A minibinder for mannose-1-phosphate guanylyltransferase 1

The surface our binder covers is built mostly from beta strands: a largely hydrophobic face, rimmed by polar and charged side chains, with an exposed strand edge alongside. It belongs to our target, bacterial mannose-1-phosphate guanylyltransferase 1.

Here is the target: MESSQNGIYLEVGKRPWGEYYVLQDEEYFKLKKIVVNPGQRLSYQYHFKRQEFWTVVKGNAVVTLEGEEHLLGYGESIFIPREAKHRIENRSSETLEFVEVQTGSYFGEDDIVRIEDDYQRD

And here is our 79-residue starting binder: QEEDEKEILYLIIIVKQIIKVLVENPDAYDRNGLLRMKLSEEGGRYYLKLRFYDGRIIEVSARSADELIEKVEKELSKQ

In silico complex, binder last:
Amino acid sequence: MESSQNGIYLEVGKRPWGEYYVLQDEEYFKLKKIVVNPGQRLSYQYHFKRQEFWTVVKGNAVVTLEGEEHLLGYGESIFIPREAKHRIENRSSETLEFVEVQTGSYFGEDDIVRIEDDYQRD
Amino acid sequence: QEEDEKEILYLIIIVKQIIKVLVENPDAYDRNGLLRMKLSEEGGRYYLKLRFYDGRIIEVSARSADELIEKVEKELSKQ
């Protein structure tokens, strides 16, 4: 008998830069909490069928959106339109946590085009 | 600890509702749409600032999530 290790999360996953926790997964709406380890960053990417809203809930983020950097602290959000190139970075020695809300017609990872990836996952 | 998790979840609920309002307003998308948002709380009152690509700023506050969302909807309908 395996006990649940996810708690309130629908899914928990690990990535080279940290981990993610899926809170809701609905037809037109997906909600994740994403944890980025100190000094790590996600790929610079875009996608066609969804937009994303990122809200910082712990630490500080540097978000690159269409080549411009934005600094986000607790309670601050940035909107990522369809096809906009974006990346989030944790340039600090503390953990970064943010909430990602995805809206749109399709949330599959085969909709993602990675431009730069520190871990060469493309 | 437990209180921090509840605060984060409530913040997420408010953000989720604001996003649903924005998604239902086509003028809120893309180059003329929302760029940044800030939600904060002080003394039991929520403060929300929306900044759009065209420089428009919406600032509203309320003591409840429902009232805050209603005010955002009202401000968006002015355009």

The binder lays its first helix across target Phe53, Val57, Val99 and Val101. A loop then passes target Phe79, and the binder's first strand pairs with the target's edge from Gly75 to Phe79. Nothing here is measured in a lab: structures and outcomes alike are computed predictions. Every mutation is in the binder, and each candidate is made from the best design so far.

1. We begin in the strand, with Leu35Ile and Met37Leu. Leu35 rests against target His70 and Met37 against Ser77, and both make backbone hydrogen bonds to the target's edge. Compared with the starting design, this candidate is predicted to bind far worse. No reliable pose emerges, so we cannot inspect its contacts. Both mutations keep the side chains hydrophobic, which suggests that shape matters at one position or both.

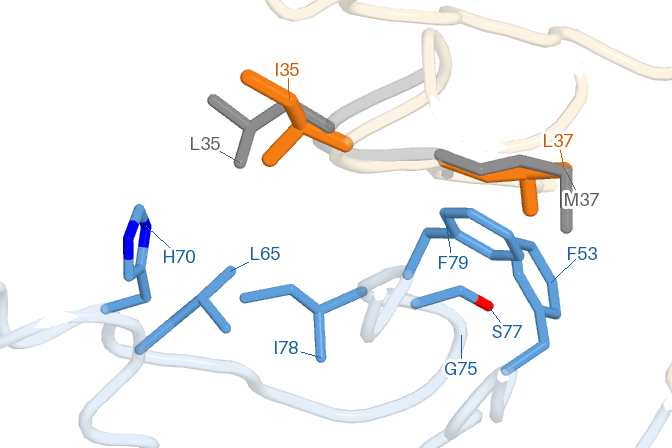
Leu35Ile and Met37Leu near target Phe53, His70, Ser77 and Phe79, with old side chains gray, new ones orange and target residues blue. The close-ups each come from a single predicted structure, whose polar contacts are dashed; the text follows the consensus of the predictions, so the two can differ.

2. Next come Ile8Lys and Val23Met, in the helix, where Ile8 touches target Val57 and Val23 touches target Thr103. For this candidate, predicted binding improves, and we carry both forward. Lys8 keeps Val57 and adds a salt bridge to target Glu97, while Met23 keeps Thr103 and reaches target Phe29. Longer side chains may cover more of the rim, though we cannot credit either one alone.

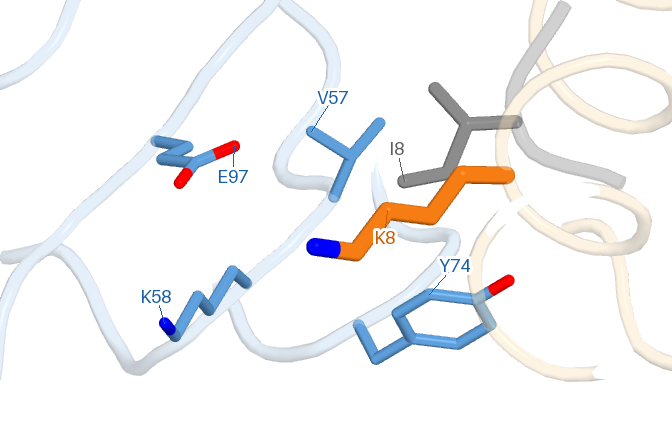
Ile8Lys beside target Val57, Lys58, Tyr74 and Glu97.

3. Now take Ile19Leu and Arg36His. Ile19, in the helix, sits on target Phe53 and Val101. Arg36, in the strand, forms a salt bridge with target Glu76, hydrogen bonds to the backbone of Leu71 and Ser77, and lies against Leu72 and Ile78. This binder is expected to bind more weakly than the best design so far. Leu19 keeps the same partners, but His36 engages only Glu76, so histidine's shorter reach is a plausible cause.

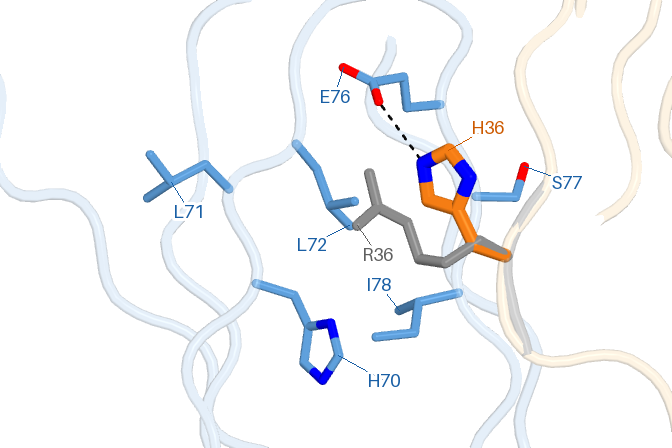
Arg36His among target Leu71, Leu72, Glu76, Ser77 and Ile78.

4. This candidate combines Ile19Val, over target Phe53 and Val101, with Ala28Val, at a loop position that grazes target Phe79. The predicted effect is to strengthen binding, and both mutations stay. Val19 keeps its partners, Val28 makes no lasting contact, and binder Leu22 now meets Phe53. Perhaps the smaller residue lets the helix settle, or perhaps Val28 shapes the loop.

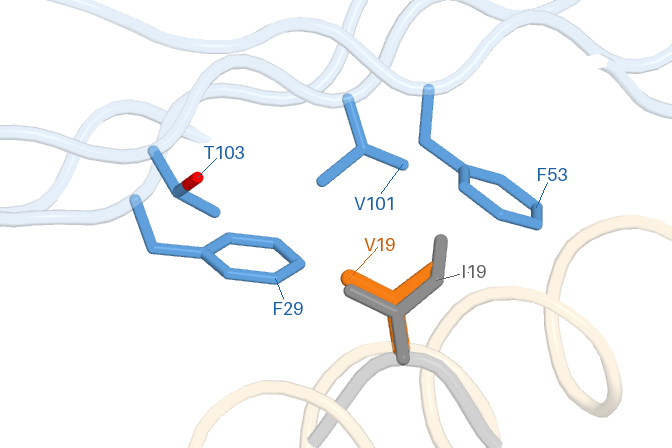
Ile19Val facing target Phe29, Phe53, Val101 and Thr103.

5. Consider Tyr29Phe with Leu35Phe. In the loop, Tyr29 touches target Phe79 and Thr103 and hydrogen bonds to the latter, while Leu35 touches target His70. Set against the best design so far, this candidate's computed binding is worse. Phe29 lies against target Gln51 and Phe79 but loses Thr103, and Phe35 adds target Ile78. The missing hydroxyl is a likely cost, although the bulkier Phe35 could contribute.

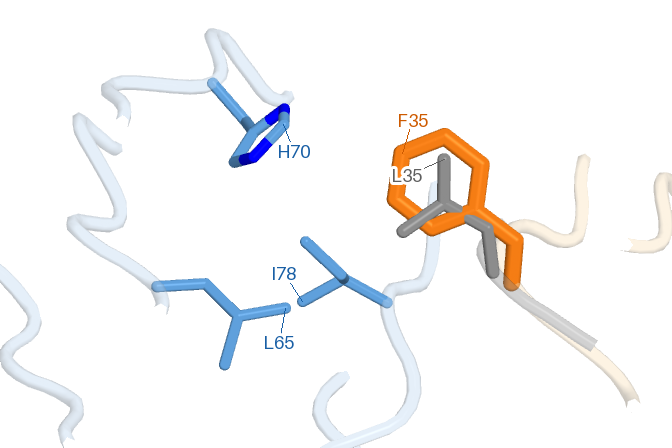
Leu35Phe near target Leu65, His70 and Ile78.

6. Here we shorten two lysines, with Lys16Ala and Lys38Ser. Helix residue Lys16 hydrogen bonds to target Gln24 and leans on Phe29, and strand residue Lys38 lies against target Glu76. Predicted binding persists about unchanged, and we keep the lysines. Both small replacements only skim the target, while binder Val19 picks up Phe29. The lysine contacts seem dispensable, perhaps because exposed polar groups do nearly as well in water.

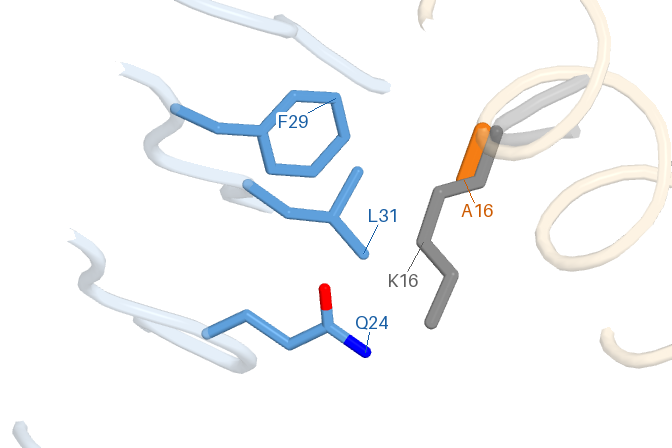
Lys16Ala beside target Gln24, Phe29 and Leu31.

7. Glu5Trp and Ile12Gln both fall in the helix. Glu5 just brushes target Lys33, whereas Ile12 nestles against target Leu31 and Val99. This binder is predicted to bind far more weakly. Neither new residue holds a contact, and binder Leu22, Tyr29 and Leu35 each lose packing too. A polar amide probably suits that hydrophobic patch poorly, though the tryptophan may share the blame.

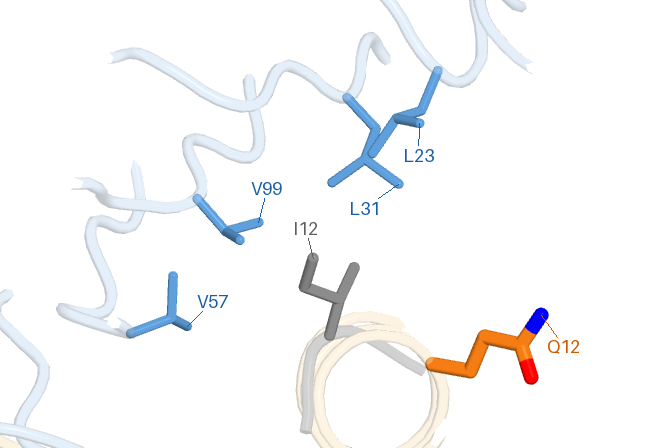
Ile12Gln with target Leu23, Leu31, Val57 and Val99.

8. We turn to Lys8Leu and Met37His. Lys8 touches target Val57 and pairs with Glu97, close to the like charge of target Lys58, while Met37 rests on target Phe53 and Ser77. What these mutations do to computed binding is weaken it greatly. Leu8 keeps Val57 without the salt bridge. His37 gains a hydrogen bond to Ser77 but loses Phe53, as does binder Val15. A rigid, polar ring may fit badly where flexible methionine reaches the hydrophobic face.

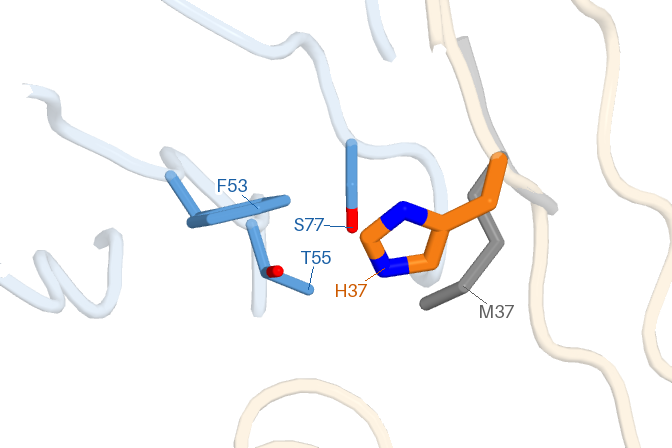
Met37His beside target Phe53, Thr55 and Ser77.

9. Met37Asn changes that same contact with target Phe53 and Ser77, together with Tyr53Asn, in a binder loop that grazes target Leu65. Against the best design so far, predicted binding is far worse. The binder cannot be placed with confidence. Since Tyr53 hardly meets the target, losing methionine's hydrophobic reach is the simpler explanation, but an effect on the binder's own fold is possible.

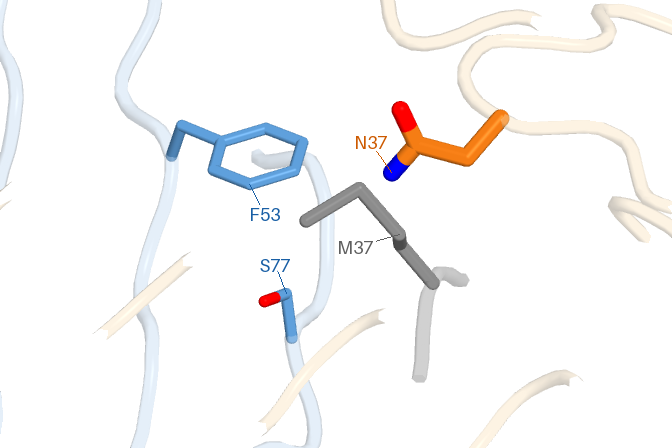
Met37Asn, with the variant laid onto the earlier design's pose, near target Phe53 and Ser77.

10. Leu11Gln comes alone, at a helix position that lies against target Val57 and Tyr74. For this candidate, modelled binding deteriorates sharply. Gln11 still touches Tyr74 and even hydrogen bonds to it, but Val57 is lost, and binder Lys16 and Lys20 lose packing farther along the helix. Apparently the new hydrogen bond cannot repay the loss of leucine's hydrophobic fit.

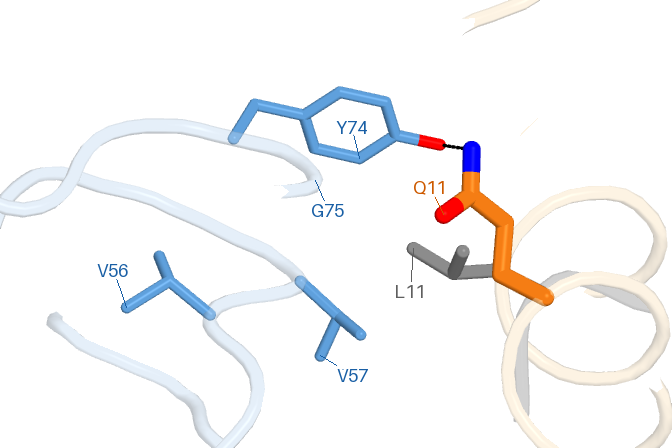
Leu11Gln among target Val56, Val57, Tyr74 and Gly75.

11. Now we pair Leu11Ile with Met23Phe. Leu11 spans target Val57 and Tyr74, and Met23 spans target Phe29 and Thr103. This binder is expected to bind more weakly than the best design so far. Ile11 keeps only Tyr74, and Phe23 trades target Phe29 for Tyr28. Losing Val57 again suggests that leucine's shape matters as well as its hydrophobicity, although we cannot separate out the phenylalanine.

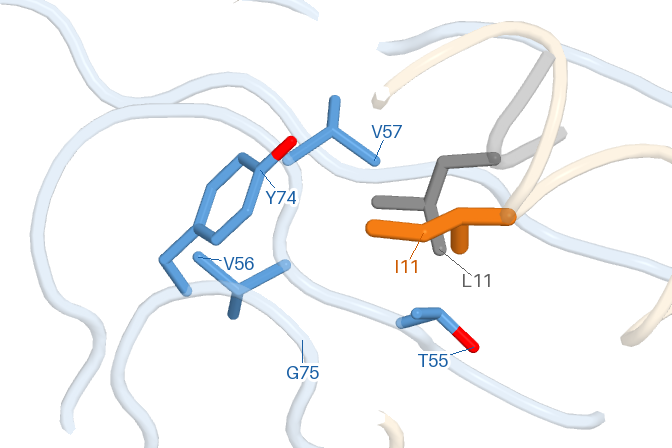
Leu11Ile near target Thr55, Val57, Tyr74 and Gly75.

12. Arg36Val replaces the strand residue that pairs with target Glu76, hydrogen bonds to the Leu71 backbone and rests on Leu72. Its predicted effect is to weaken binding severely. We get no dependable pose, but this time the change is isolated. Valine generally suits a strand, so the likely problem is the loss of arginine's length, charge and hydrogen bond donors.

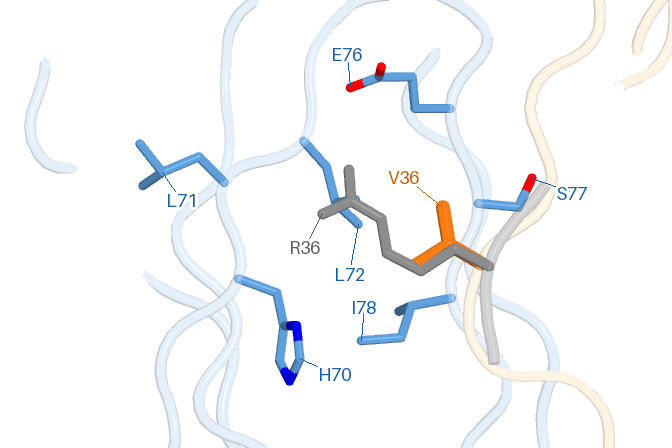
Arg36Val with target Leu71, Leu72, Glu76 and Ser77.

13. In the loop, we have Asp30Phe and Arg31Phe. Asp30 only brushes target Phe79. Arg31 forms a salt bridge with target Glu66, touches Pro81 and Ala84, and hydrogen bonds to the Arg82 backbone. Compared with the best design so far, computed binding comes out far worse. Phe30 skims target Gln51, and Phe31 finds no steady partner. Aromatic rings cannot replace arginine's polar bonds, and two together may also reshape the loop.

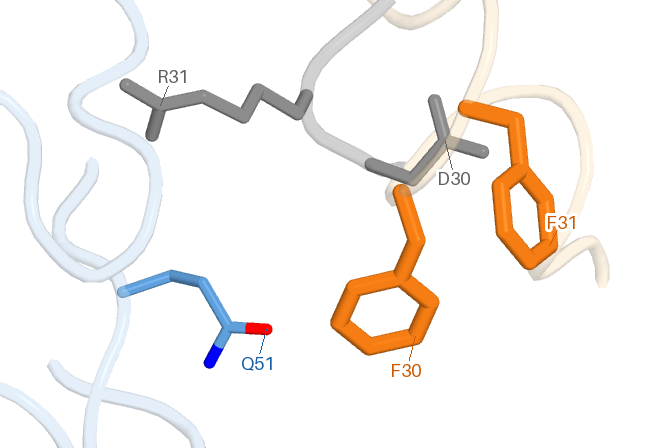
Asp30Phe and Arg31Phe near target Gln51, with the old binder laid onto the new pose.

14. Back in the helix, take Lys8Met and Ile12Asn. Lys8 contacts target Val57 and Glu97, and Ile12 covers target Leu31 and Val99. Predicted binding deteriorates greatly. Met8 has no stable contact, Asn12 scarcely reaches Val99, and binder Leu11 and Val15 lose packing as well. The result echoes glutamine at position 12, so a polar residue there is the leading suspect.

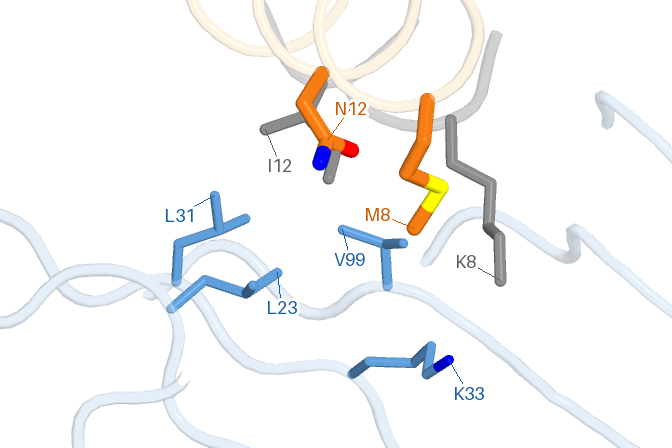
Lys8Met and Ile12Asn near target Leu31, Lys33 and Val99, with the old binder laid onto the new pose.

15. Leu39His alters a strand residue whose contact is a backbone hydrogen bond with target Gly75. This binder is predicted to bind more strongly, and it becomes the best design so far. His39 makes the same bond, so its own contacts do not explain the gain. In the helix, Glu7 gains a backbone hydrogen bond to target Tyr74, Leu11 reaches target Thr55, and Lys16 reaches target Leu31. The benefit may come indirectly, from how the helix sits.

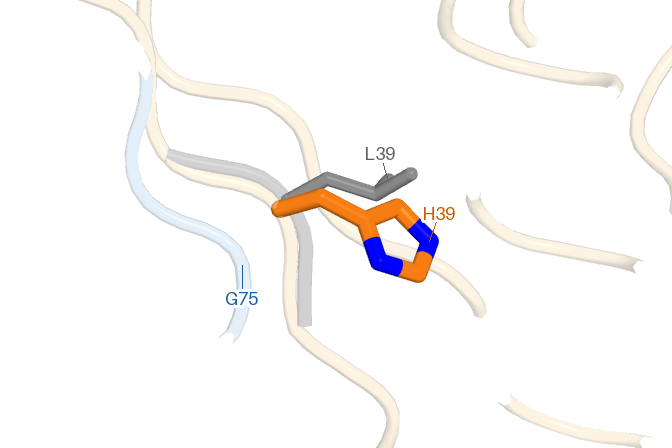
Leu39His beside target Gly75.

16. Next are Asp30Glu and Arg36Ala. Asp30 grazes target Phe79 and Pro81, while Arg36 ties together target Leu71, Leu72, Glu76, Ser77 and Ile78. The computed effect is to weaken binding greatly. Glu30 gains a salt bridge to target Arg82, but Ala36 hardly reaches the target, the pose shifts, and binder Lys16 and Lys20 leave target Phe29. The new charge pair apparently cannot make up for the missing arginine.

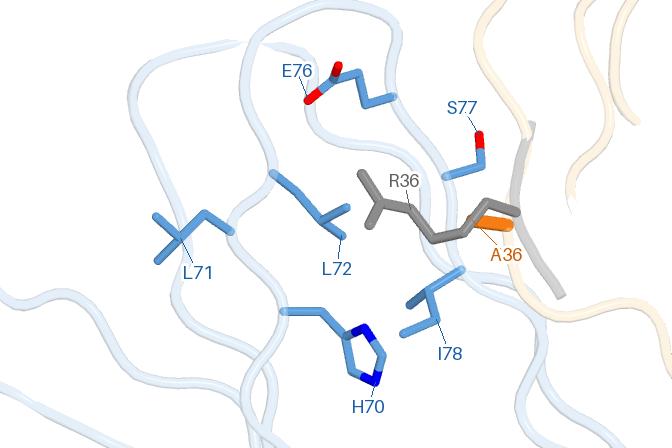
Arg36Ala among target Leu71, Leu72, Glu76, Ser77 and Ile78.

17. This candidate carries Tyr10Glu and Leu35His. Tyr10, in the helix, has no regular target partner, and Leu35 touches target His70. Against the best design so far, predicted binding is about equivalent, and neither mutation is kept. Glu10 likewise finds no partner. His35 loses His70 but retains the backbone bond to target Phe79, which suggests that this side-chain contact is optional.

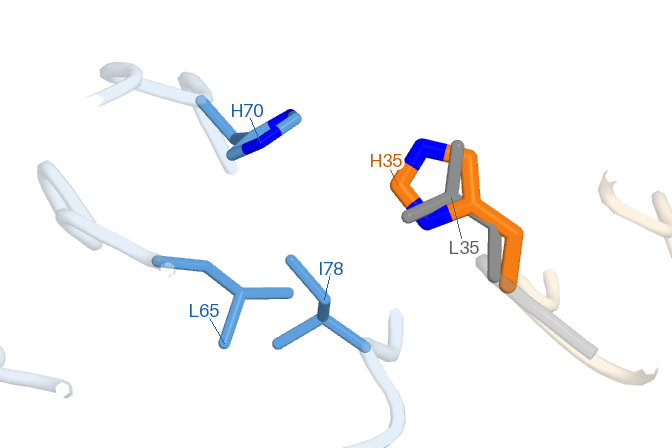
Leu35His near target Leu65, His70 and Ile78.

18. Here is Lys8Met by itself, replacing the lysine that touches target Val57 and pairs with Glu97. Modelled binding stays about the same, and we keep Lys8. Met8 holds Val57 without the salt bridge, so that bridge seems to add little. This points toward Ile12Asn as the trouble in candidate 14, and hints that Val23Met may have mattered more in candidate 2.

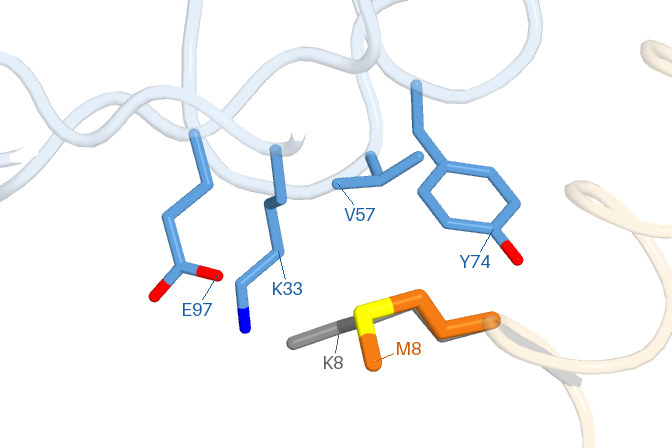
Lys8Met beside target Lys33, Val57, Tyr74 and Glu97.

The best design overall is candidate 15, which carries Ile8Lys, Ile19Val, Val23Met, Ala28Val and Leu39His. It is predicted to bind far better than the start, with a confidently modelled interface.

Here is its sequence: QEEDEKEKLYLIIIVKQIVKVLMENPDVYDRNGLLRMKHSEEGGRYYLKLRFYDGRIIEVSARSADELIEKVEKELSKQ

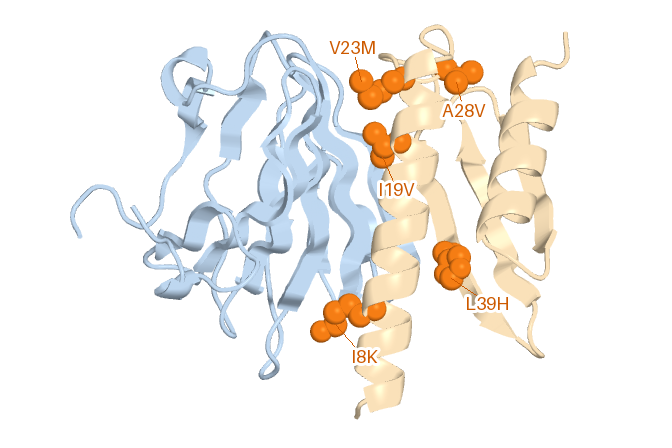
The final complex, with the target pale blue, the binder pale orange and the side chains that differ from the start as orange spheres.

So what does this target want? On its hydrophobic face, the predictions favor closely fitting nonpolar side chains from the binder's helix: Leu11 against target Val57 and Tyr74, Ile12 against Val99, and Val15, Val19 and Leu22 around target Phe53. Met23 extends that cover to target Thr103, although it and Val19 each arrive with another mutation. Binder position 8 accepts lysine or methionine.

Along the target's edge, the predictions favor a paired strand with Arg36 reaching target Glu76 and the nearby backbone, flexible Met37 reaching target Phe53, and histidine over leucine at binder position 39. In the binder's loop, they lean toward keeping Tyr29 and Arg31 for their polar bonds.

They argue against polar residues at binder positions 11 and 12, shorter side chains at 36, replacing Met37, and a pair of aromatic rings at 30 and 31. The evidence is cleanest for Leu11 and Arg36, where single mutations isolate the effect. And be wary of buying a new hydrogen bond or salt bridge at the cost of these central contacts, because predicted binding falls with each such trade.